Researcher: The starting design is a nanobody against a bacterial AtuA-related protein.

The target sequence is: MPKVMLKDVCHARSGDKGDTVNLGLLCYDPADYDWVKQHVTAEAVLKHFAPLAKGPARRFELPNLSAFNFLIEHALDGGVTKALMIDGHGKGYSACLLEMMIDCDVAPKGLASRGHPGQPTGEAA

The nanobody sequence is: QVQLVETGGGLVQAGGSLRLSCAASGRTFSDKVMAWFRQAPGTEREFVALITWLGLSDYADSVKGRFVISRDNDKNMAYLQMNSLKSEDTAIYYCGASEKFDLMLLRRPEGYAYWGQGTQVTVSS

Folding the sequences together gives this model.
């Protein structure tokens, strides 16, 4: 069974407002949009951040950009030590999200075509 | 801080073409979402096109197939190629750059922290 780290498939950025974290997740390869949609659910993301984040978590789909946006409520409810570990500005959340390990039946097709992690394919600007 | 300057506007006959340029200065261009909005007299600022730092783009339905957004990160430039221009494309065109990260706001002016002063595009019939 393939085991894929999310950072090899997606780029992520984060922001926050109060104790709610906003996470953008953007596929390097548009061909992997459906693979990410299947595996990176709001439930999976919330579980990945437990117990630091209480939720709820919501996922918004942006298929034109091969991207997803997550809102995770009550995400800074982990105390001073946990807040320092994540960075109170939310920058630590995107790095943490990208460490998610995904057990899958089929690896994302775009990963094999890139040759190097983090390299965009097919739609170079 | 990021400063934006639009150029390339002018008077053009219907069916013609123009290319708008947006020069960015400041710390980083390559991590911004860049967008074009337009405003005709008596209207609110309207989304036209955006391009992410990964080179993925999105368009308003009214310009899809006629306009092409692009970027050159080496030159800190964003471009809007406008083809098959119509009289309803007449407006002041504004270049915008993101600062606060929220993918859900990218088609709205609130998603952009930096703006140029605008360039007038006038399409005569």
């Amino acid at each position: 069974m393939p085991k894929v780290m999310l950072k090899d498939v997606c780029h992520a950025r984060s922001g926050d407002k109060g104790d709610t974290v906003n996470l953008g997740l953007l596929c390097y390869d548009p061909a992997d949009y459906d693979w990410v949609k299947q595996h990176v659910t709001a439930e999976a993301v919330l579980k990945h951040f437990a117990p630091l984040a209480k939720g709820p978590a919501r996922r918004f789909e942006l298929p034109n950009l091969s991207a997803f946006n997550f809102l995770i409520e009550h995400a800074l409810d982990g105390g001073v030590t946990k807040a320092l570990m994540i960075d109170g500005h939310g920058k630590g959340y995107s790095a943490c999200l990208l460490e998610m390990m995904i057990d899958c039946d089929v690896a994302p097709k775009g990963l094999a075509s890139r040759g190097h992690p983090g390299q965009p394919t097919g739609e170079a600007a | 801080q990021v400063q934006l300057v639009e150029t390339g506007g002018g008077l053009v006959q219907a069916g013609g073409s123009l290319r708008l340029s947006c020069a960015a200065s400041g710390r980083t261009f390559s991590d911004k979402v860049m967008a074009w909005f337009r405003q005709a007299p008596g209207t609110e600022r309207e989304f036209v096109a955006l391009i992410t730092w990964l080179g993925l783009s999105d368009y308003a339905d009214s310009v899809k197939g006629r306009f092409v957004i692009s970027r050159d990160n080496d030159k800190n430039m964003a471009y809007l190629q406008m083809n098959s221009l119509k009289s309803e494309d007449t407006a002041i065109y504004y270049c915008g750059a993101s600062e606060k990260f929220d993918l859900m706001l990218l088609r709205r002016p609130e998603g952009y922290a930096y703006w140029g002063q605008g360039t007038q595009v006038t399409v005569s019939s």

How does it sit on the target?

Modeller: All structures and binding effects here are computed, not measured. Numbering runs sequentially along each chain, without an antibody scheme.

In the binder's CDR2, Leu50 and Leu56 rest on the target's helical Leu65, and Asp58 hydrogen-bonds to target Asn64. Binder Trp53 covers target His11, Arg13 and Leu26, while binder Leu54 meets target Leu26 and Tyr28. In CDR3, residues 101 to 104 lie across the target's strands.

Researcher: Binder Thr52 grazes target Leu65, and binder Met104 lies against target Phe60, Leu62 and Asn69. Is Thr52Leu+Met104Phe likely to make the binder stickier?

Modeller: No, it is predicted to be far less sticky, and no reliable pose emerges. Both side chains grow, so crowding is plausible, but neither can be blamed alone.

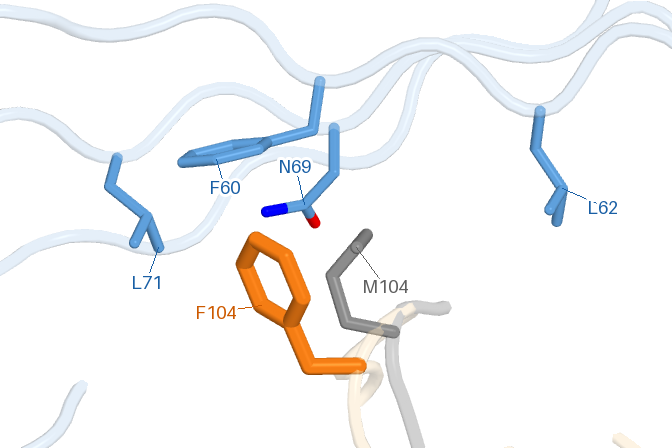
Met104Phe, with the old side chain gray and the new one orange, beside target Phe60, Leu62 and Asn69 in blue. The close-ups each come from a single predicted structure, whose polar contacts are dashed; a bond that most other predictions lack is treated as absent in the text.

Researcher: Binder Phe101 touches target Arg13 and Gly24, with a backbone hydrogen bond to Asn22, while binder Leu106 skims target Leu65. What does Phe101Tyr+Leu106Ile do to affinity?

Modeller: It reduces predicted affinity. The candidate adds a hydroxyl and moves a methyl branch, but without a dependable pose, contacts cannot explain the loss.

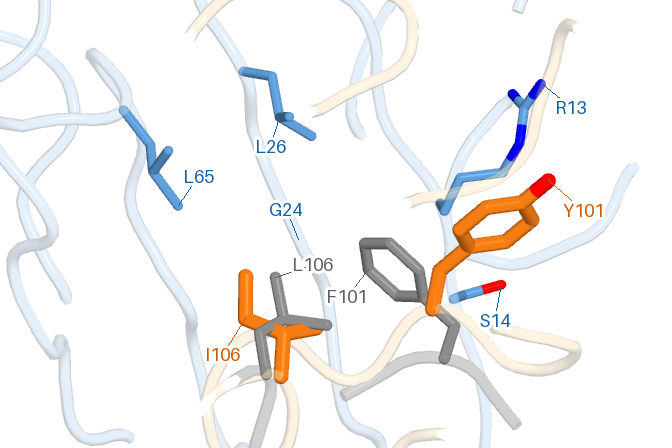
Phe101Tyr+Leu106Ile near target Arg13, Gly24, Leu26 and Leu65.

Researcher: Binder Asp58 and Asp102 hydrogen-bond to target Asn64 and Asn22, respectively. True or false: Asp58Asn+Asp102Asn changes binding very little.

Modeller: False; modelled binding deteriorates, and the placement becomes uncertain. Neutral amides generally accept hydrogen bonds less strongly than carboxylates, which may matter at either site.

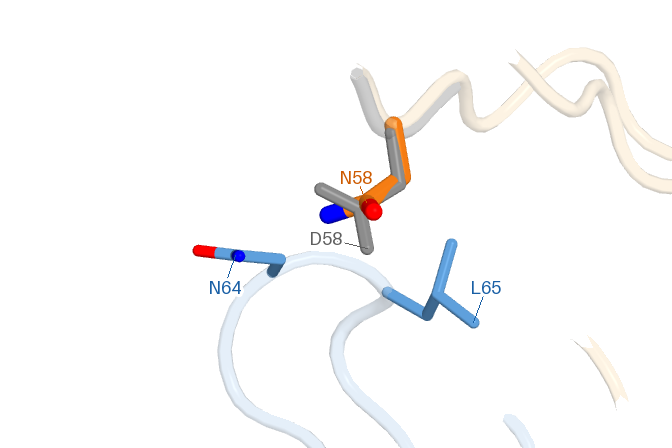
Asp58Asn, overlaid on the earlier pose, beside target Asn64 and Leu65.

Researcher: Binder Leu103 contacts target Gly24, Leu26, Leu62 and Asn69, near where binder Phe101 meets target Arg13. Does the nanobody bind better with Phe101Pro+Leu103Ile?

Modeller: No, it is predicted to bind worse, with no convincing pose. Proline removes an aromatic ring and restricts the backbone, while isoleucine branches closer to it, so either could distort CDR3.

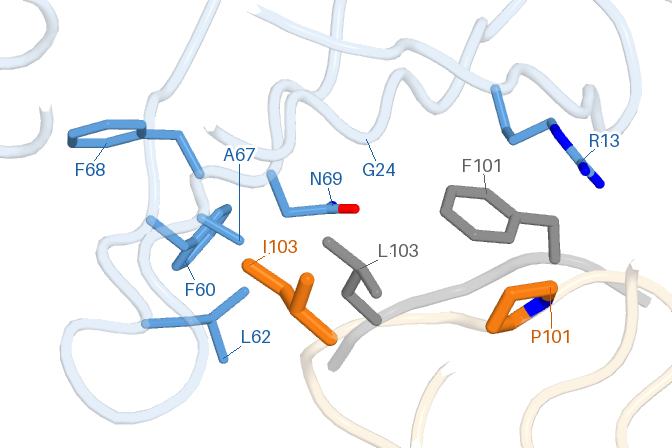
Phe101Pro+Leu103Ile, overlaid on the earlier pose, near target Arg13, Gly24, Leu62 and Asn69.

Researcher: Binder Leu50 and Leu56 share target Leu65, and binder Asp58 bonds to target Asn64. Is Leu50Phe+Leu56Val+Asp58Lys likely to make it stickier?

Modeller: No, the prediction is far less sticky, and the binder cannot be placed reliably. Reshaping two nonpolar contacts while reversing a charge may spoil the fit around that helix.

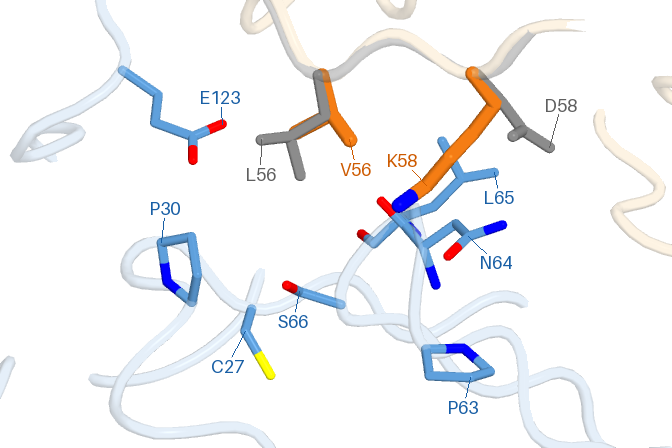
Leu56Val+Asp58Lys, overlaid on the earlier pose, near target Pro30, Asn64 and Leu65.

Researcher: Binder Ser57 brushes target Asn64 and Leu65, while binder Phe101 and Leu103 converge on target Gly24. What does Ser57Trp+Phe101Tyr+Leu103Trp do to affinity?

Modeller: It sharply reduces computed affinity, leaving no trustworthy pose. Two new tryptophans may be too bulky, though no substitution is isolated. The starting design remains the current lead.

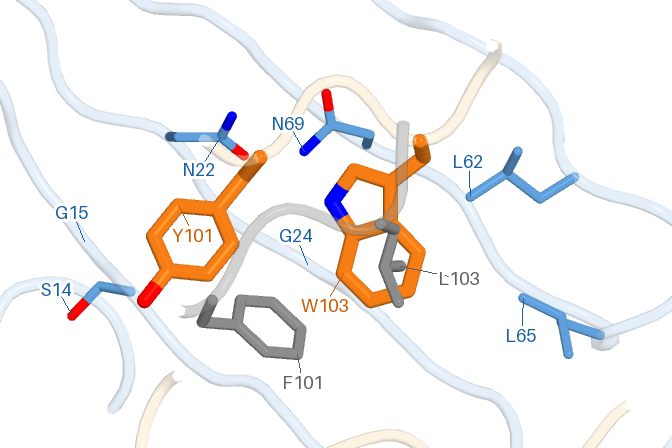
Phe101Tyr+Leu103Trp beside target Asn22, Gly24, Leu62 and Asn69.

Researcher: Binder Lys100 has no lasting target contact, whereas Leu103 meets target Gly24, Leu26, Leu62 and Asn69. True or false: Lys100Ser+Leu103Val changes binding very little.

Modeller: False; predicted binding improves, and both substitutions carry forward. Binder Val103 sits against target Phe60, Leu62 and Asn69, adding a backbone hydrogen bond to Asn69. Binder Thr52 settles onto target Leu65 and binder Leu56 reaches target Pro30, although binder Phe101 loses its bond to target Asn22. The pair may let CDR3 lie better along the strand.

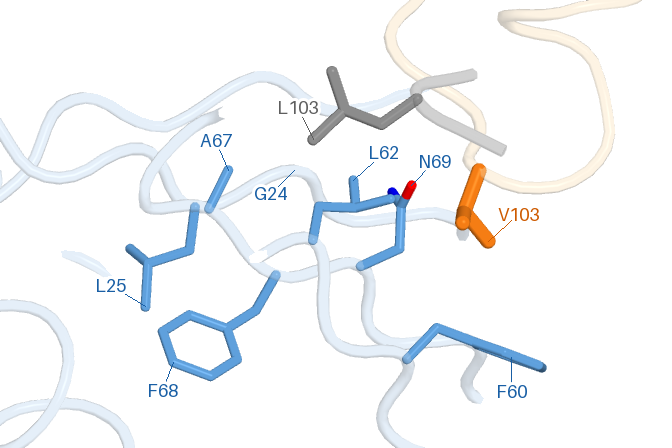
Leu103Val beside target Phe60, Leu62 and Asn69.

Researcher: In the current lead, Asp31 makes a backbone hydrogen bond to target Arg13, Leu56 touches target Pro30 and Leu65, and Val103 sits as you described. Does it bind better with Asp31Gly+Leu56Met+Val103Tyr?

Modeller: Yes, far better in the prediction, making this the current lead. The pose shifts. Binder Gly31 keeps the backbone bond, and Met56 extends to target Leu26 and Ser66 as well as Pro30 and Leu65. Binder Tyr103 covers target Gly24, Leu26, Leu62 and Ala67, retaining the bond to Asn69. The flexible methionine and broad ring probably fill this surface better, but removing the charge at binder position 31 could also contribute.

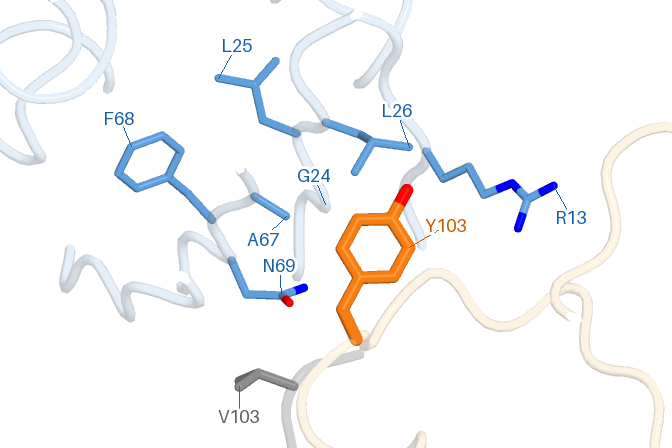
Val103Tyr, with the old binder overlaid on the new pose, near target Gly24, Leu26, Ala67 and Asn69.

Researcher: Binder Glu99 only grazes target Arg13, as binder Leu106 does target Leu65. Is Glu99Asp+Leu106Ile likely to make it stickier?

Modeller: Yes, it is predicted to be stickier, and both substitutions are kept. Binder Asp99 makes a backbone hydrogen bond to target Arg13, while Ile106 remains marginal. The pose shifts again: binder Thr52 gains target Leu26 and Leu65, binder Phe101 leaves target Arg13 and gains Leu26, and binder Met56 releases target Leu26 and Ser66. The shorter acid may help the backbone approach, though isoleucine could influence the loop too.

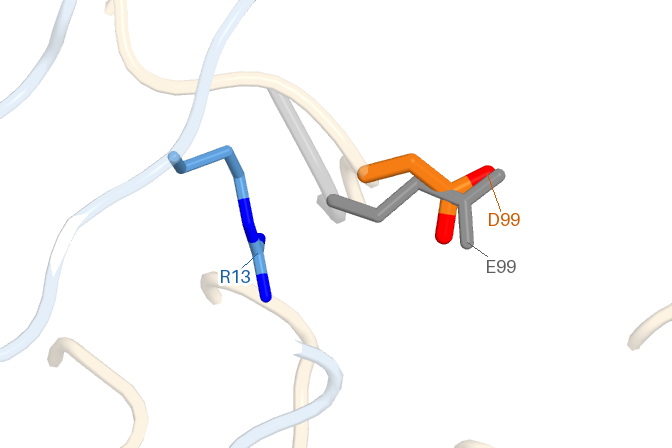
Glu99Asp beside target Arg13.

Researcher: The binder's Met56 now touches target Pro30 and Leu65, its Asp99 bonds to target Arg13, and its Tyr103 lies on target Phe60, Leu62 and Asn69. What does Met56Leu+Asp99Glu+Tyr103Leu do to affinity?

Modeller: It greatly reduces predicted affinity. Binder Leu56 loses target Pro30, and Glu99 has no stable contact. Binder Leu103 keeps the backbone bond to target Asn69 but trades Phe60 for Gly24 and Leu26. Binder Phe101 slips from target Leu26 and Leu62 toward Arg13, suggesting that these reversions together undo the loop's seating.

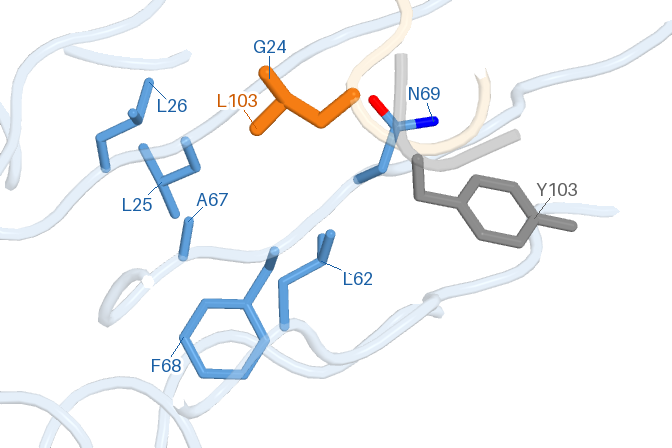
Tyr103Leu near target Gly24, Leu26, Leu62 and Asn69.

Researcher: In the current lead, Phe101 nestles among target Leu26, Leu62, Leu65 and Ala67, and Met56 spans target Pro30 and Leu65. True or false: Met56Arg+Phe101Leu changes binding very little.

Modeller: False; computed binding deteriorates. Binder Arg56 keeps both contacts and adds hydrogen bonds to the backbone of target Cys27 and Tyr28. Binder Leu101 retains a backbone bond to target Asn69 but loses Leu65 and Ala67. Reduced packing, or the cost of placing a charge against nonpolar residues, may outweigh the new bonds.

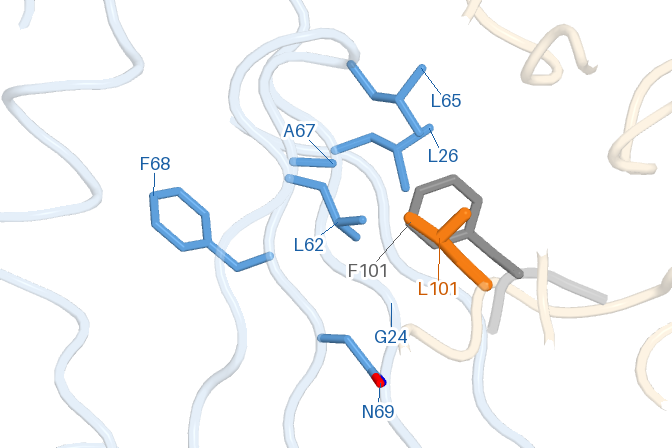
Phe101Leu among target Leu26, Leu62, Leu65 and Ala67.

Researcher: With binder Met56 on target Pro30 and Leu65, and binder Asp99 bonded to target Arg13, does Met56Lys+Asp99Glu give better binding?

Modeller: No, predicted binding is far worse. Binder Lys56 keeps the same partners, while Glu99 hardly reaches target Arg13. The missing bond may matter, as may lysine's charge on a greasy patch, since an unchanged contact can still become costly.

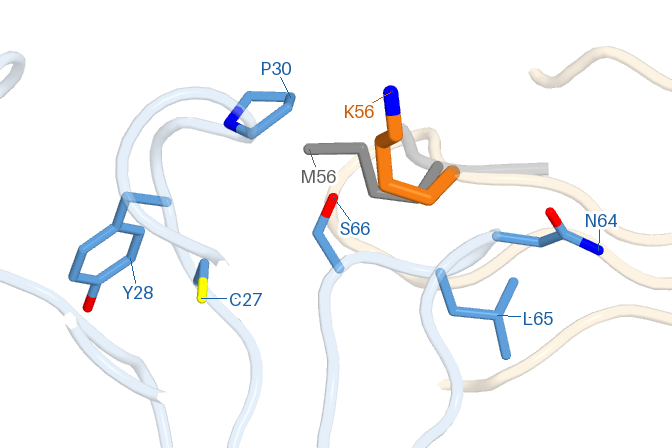
Met56Lys near target Tyr28, Pro30 and Leu65.

Researcher: The binder's Trp53 covers target His11, Arg13 and Leu26, its Leu54 meets target Leu26 and Tyr28, and its Met56 bridges target Pro30 and Leu65. Is Trp53Ala+Leu54Ile+Met56Leu likely to make it stickier?

Modeller: No, it is expected to be far less sticky. Binder Ala53 makes no lasting contact, Ile54 adds target His11, and Leu56 keeps only target Pro30. As the pose shifts, binder Leu50 and Thr52 leave target Leu65, and binder Asp58 loses its bond to target Asn64. Removing the large indole is a plausible cause, but it is not isolated.

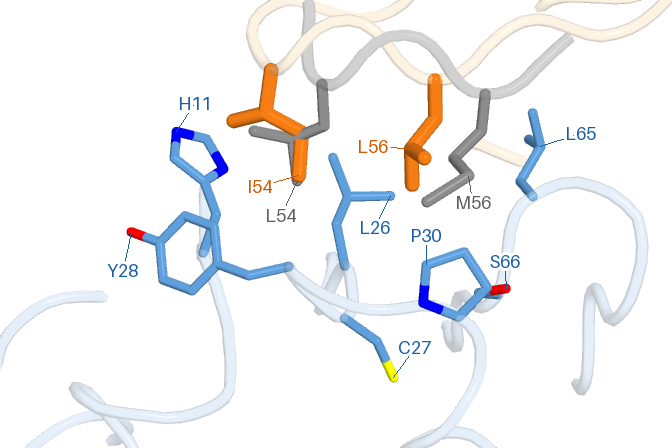
Leu54Ile+Met56Leu near target His11, Leu26, Tyr28 and Pro30.

Researcher: Binder Ser100 skims target Arg13, and binder Tyr103 rests on target Phe60, Leu62 and Asn69. What does Ser100Glu+Tyr103Leu do to affinity?

Modeller: It reduces modelled affinity greatly. Binder Glu100 finds no stable partner. Binder Leu103 keeps the bond to target Asn69 and gains Glu61 and Phe68 but loses Phe60, while binder Phe101 loses target Leu62. Aromatic packing may be hard to replace here, although the added charge could also unsettle the loop.

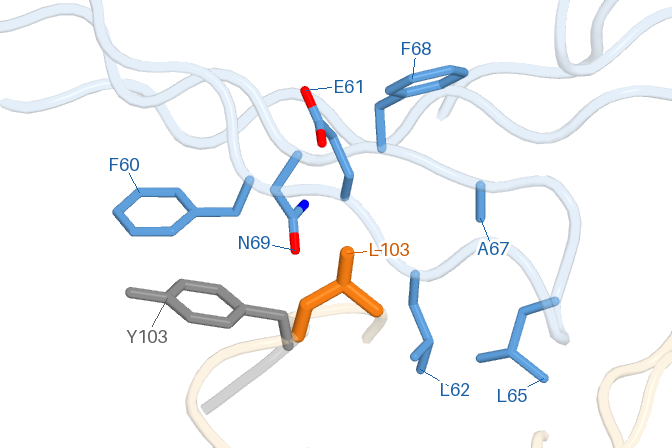
Tyr103Leu beside target Phe60, Glu61, Leu62, Phe68 and Asn69.

Researcher: Binder Ser57 brushes target Asn64 and Leu65, while binder Asp58 bonds to the former and leans on the latter. True or false: Ser57Lys+Asp58Met changes binding very little.

Modeller: False; predicted binding deteriorates. Binder Lys57 stays peripheral, and Met58 touches target Leu65 without bonding to Asn64. Losing that polar partnership is a likely reason, though lysine may contribute.

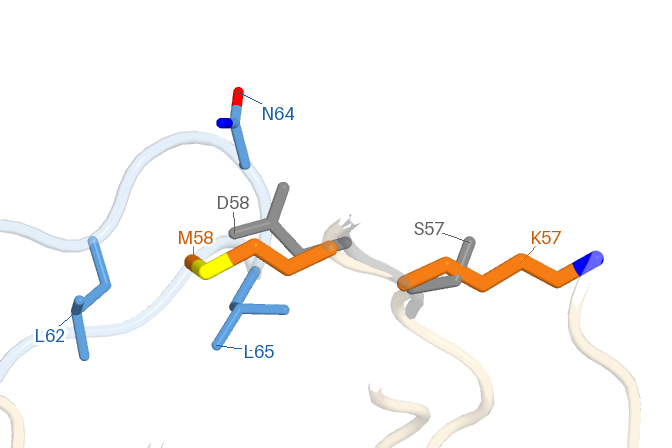
Ser57Lys+Asp58Met near target Leu62, Asn64 and Leu65.

Researcher: Which candidate is best overall?

Modeller: The one carrying Asp31Gly+Leu56Met+Glu99Asp+Lys100Ser+Leu103Tyr+Leu106Ile. It is predicted to bind far better than the start, with a confidently modelled interface.

Its sequence is: QVQLVETGGGLVQAGGSLRLSCAASGRTFSGKVMAWFRQAPGTEREFVALITWLGMSDYADSVKGRFVISRDNDKNMAYLQMNSLKSEDTAIYYCGASDSFDYMLIRRPEGYAYWGQGTQVTVSS

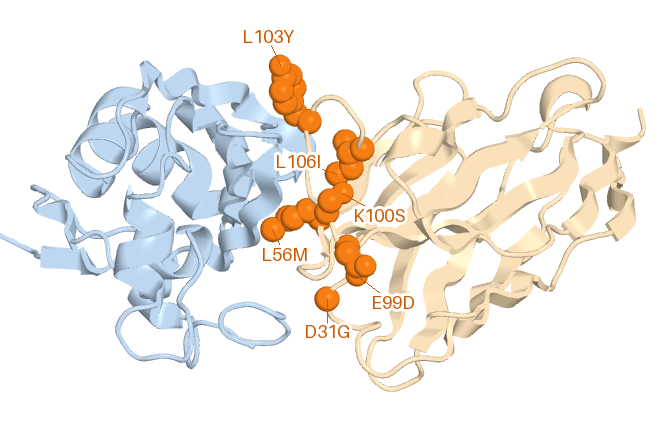
The final complex, with the target pale blue, the binder pale orange and side chains that differ from the start as orange spheres.

Researcher: What does this target want from a binder?

Modeller: The predictions favor nonpolar coverage of target Leu26, Leu62 and Leu65, bordered by hydrogen bonds. In CDR3, that means aromatic Phe101 and Tyr103, both with backbone bonds to target Asn69. In CDR2, it means a broad Trp53, aliphatic Leu50 and Leu54, a small Thr52, and a flexible, uncharged Met56 between target Pro30 and Leu65.

They also favor short acids at binder positions 58, 99 and 102, facing target Asn64, Arg13 and Asn22, respectively. The bonds from binder Asp99 and Gly31 to target Arg13 involve backbone, so loop shape probably matters there.

They disfavor candidates that put a positive charge at binder position 56, replace those aspartates, strip the rings from 53, 101 or 103, or add bulk at 52 and 104 together. Because every candidate combines substitutions, each single-position preference remains an inference.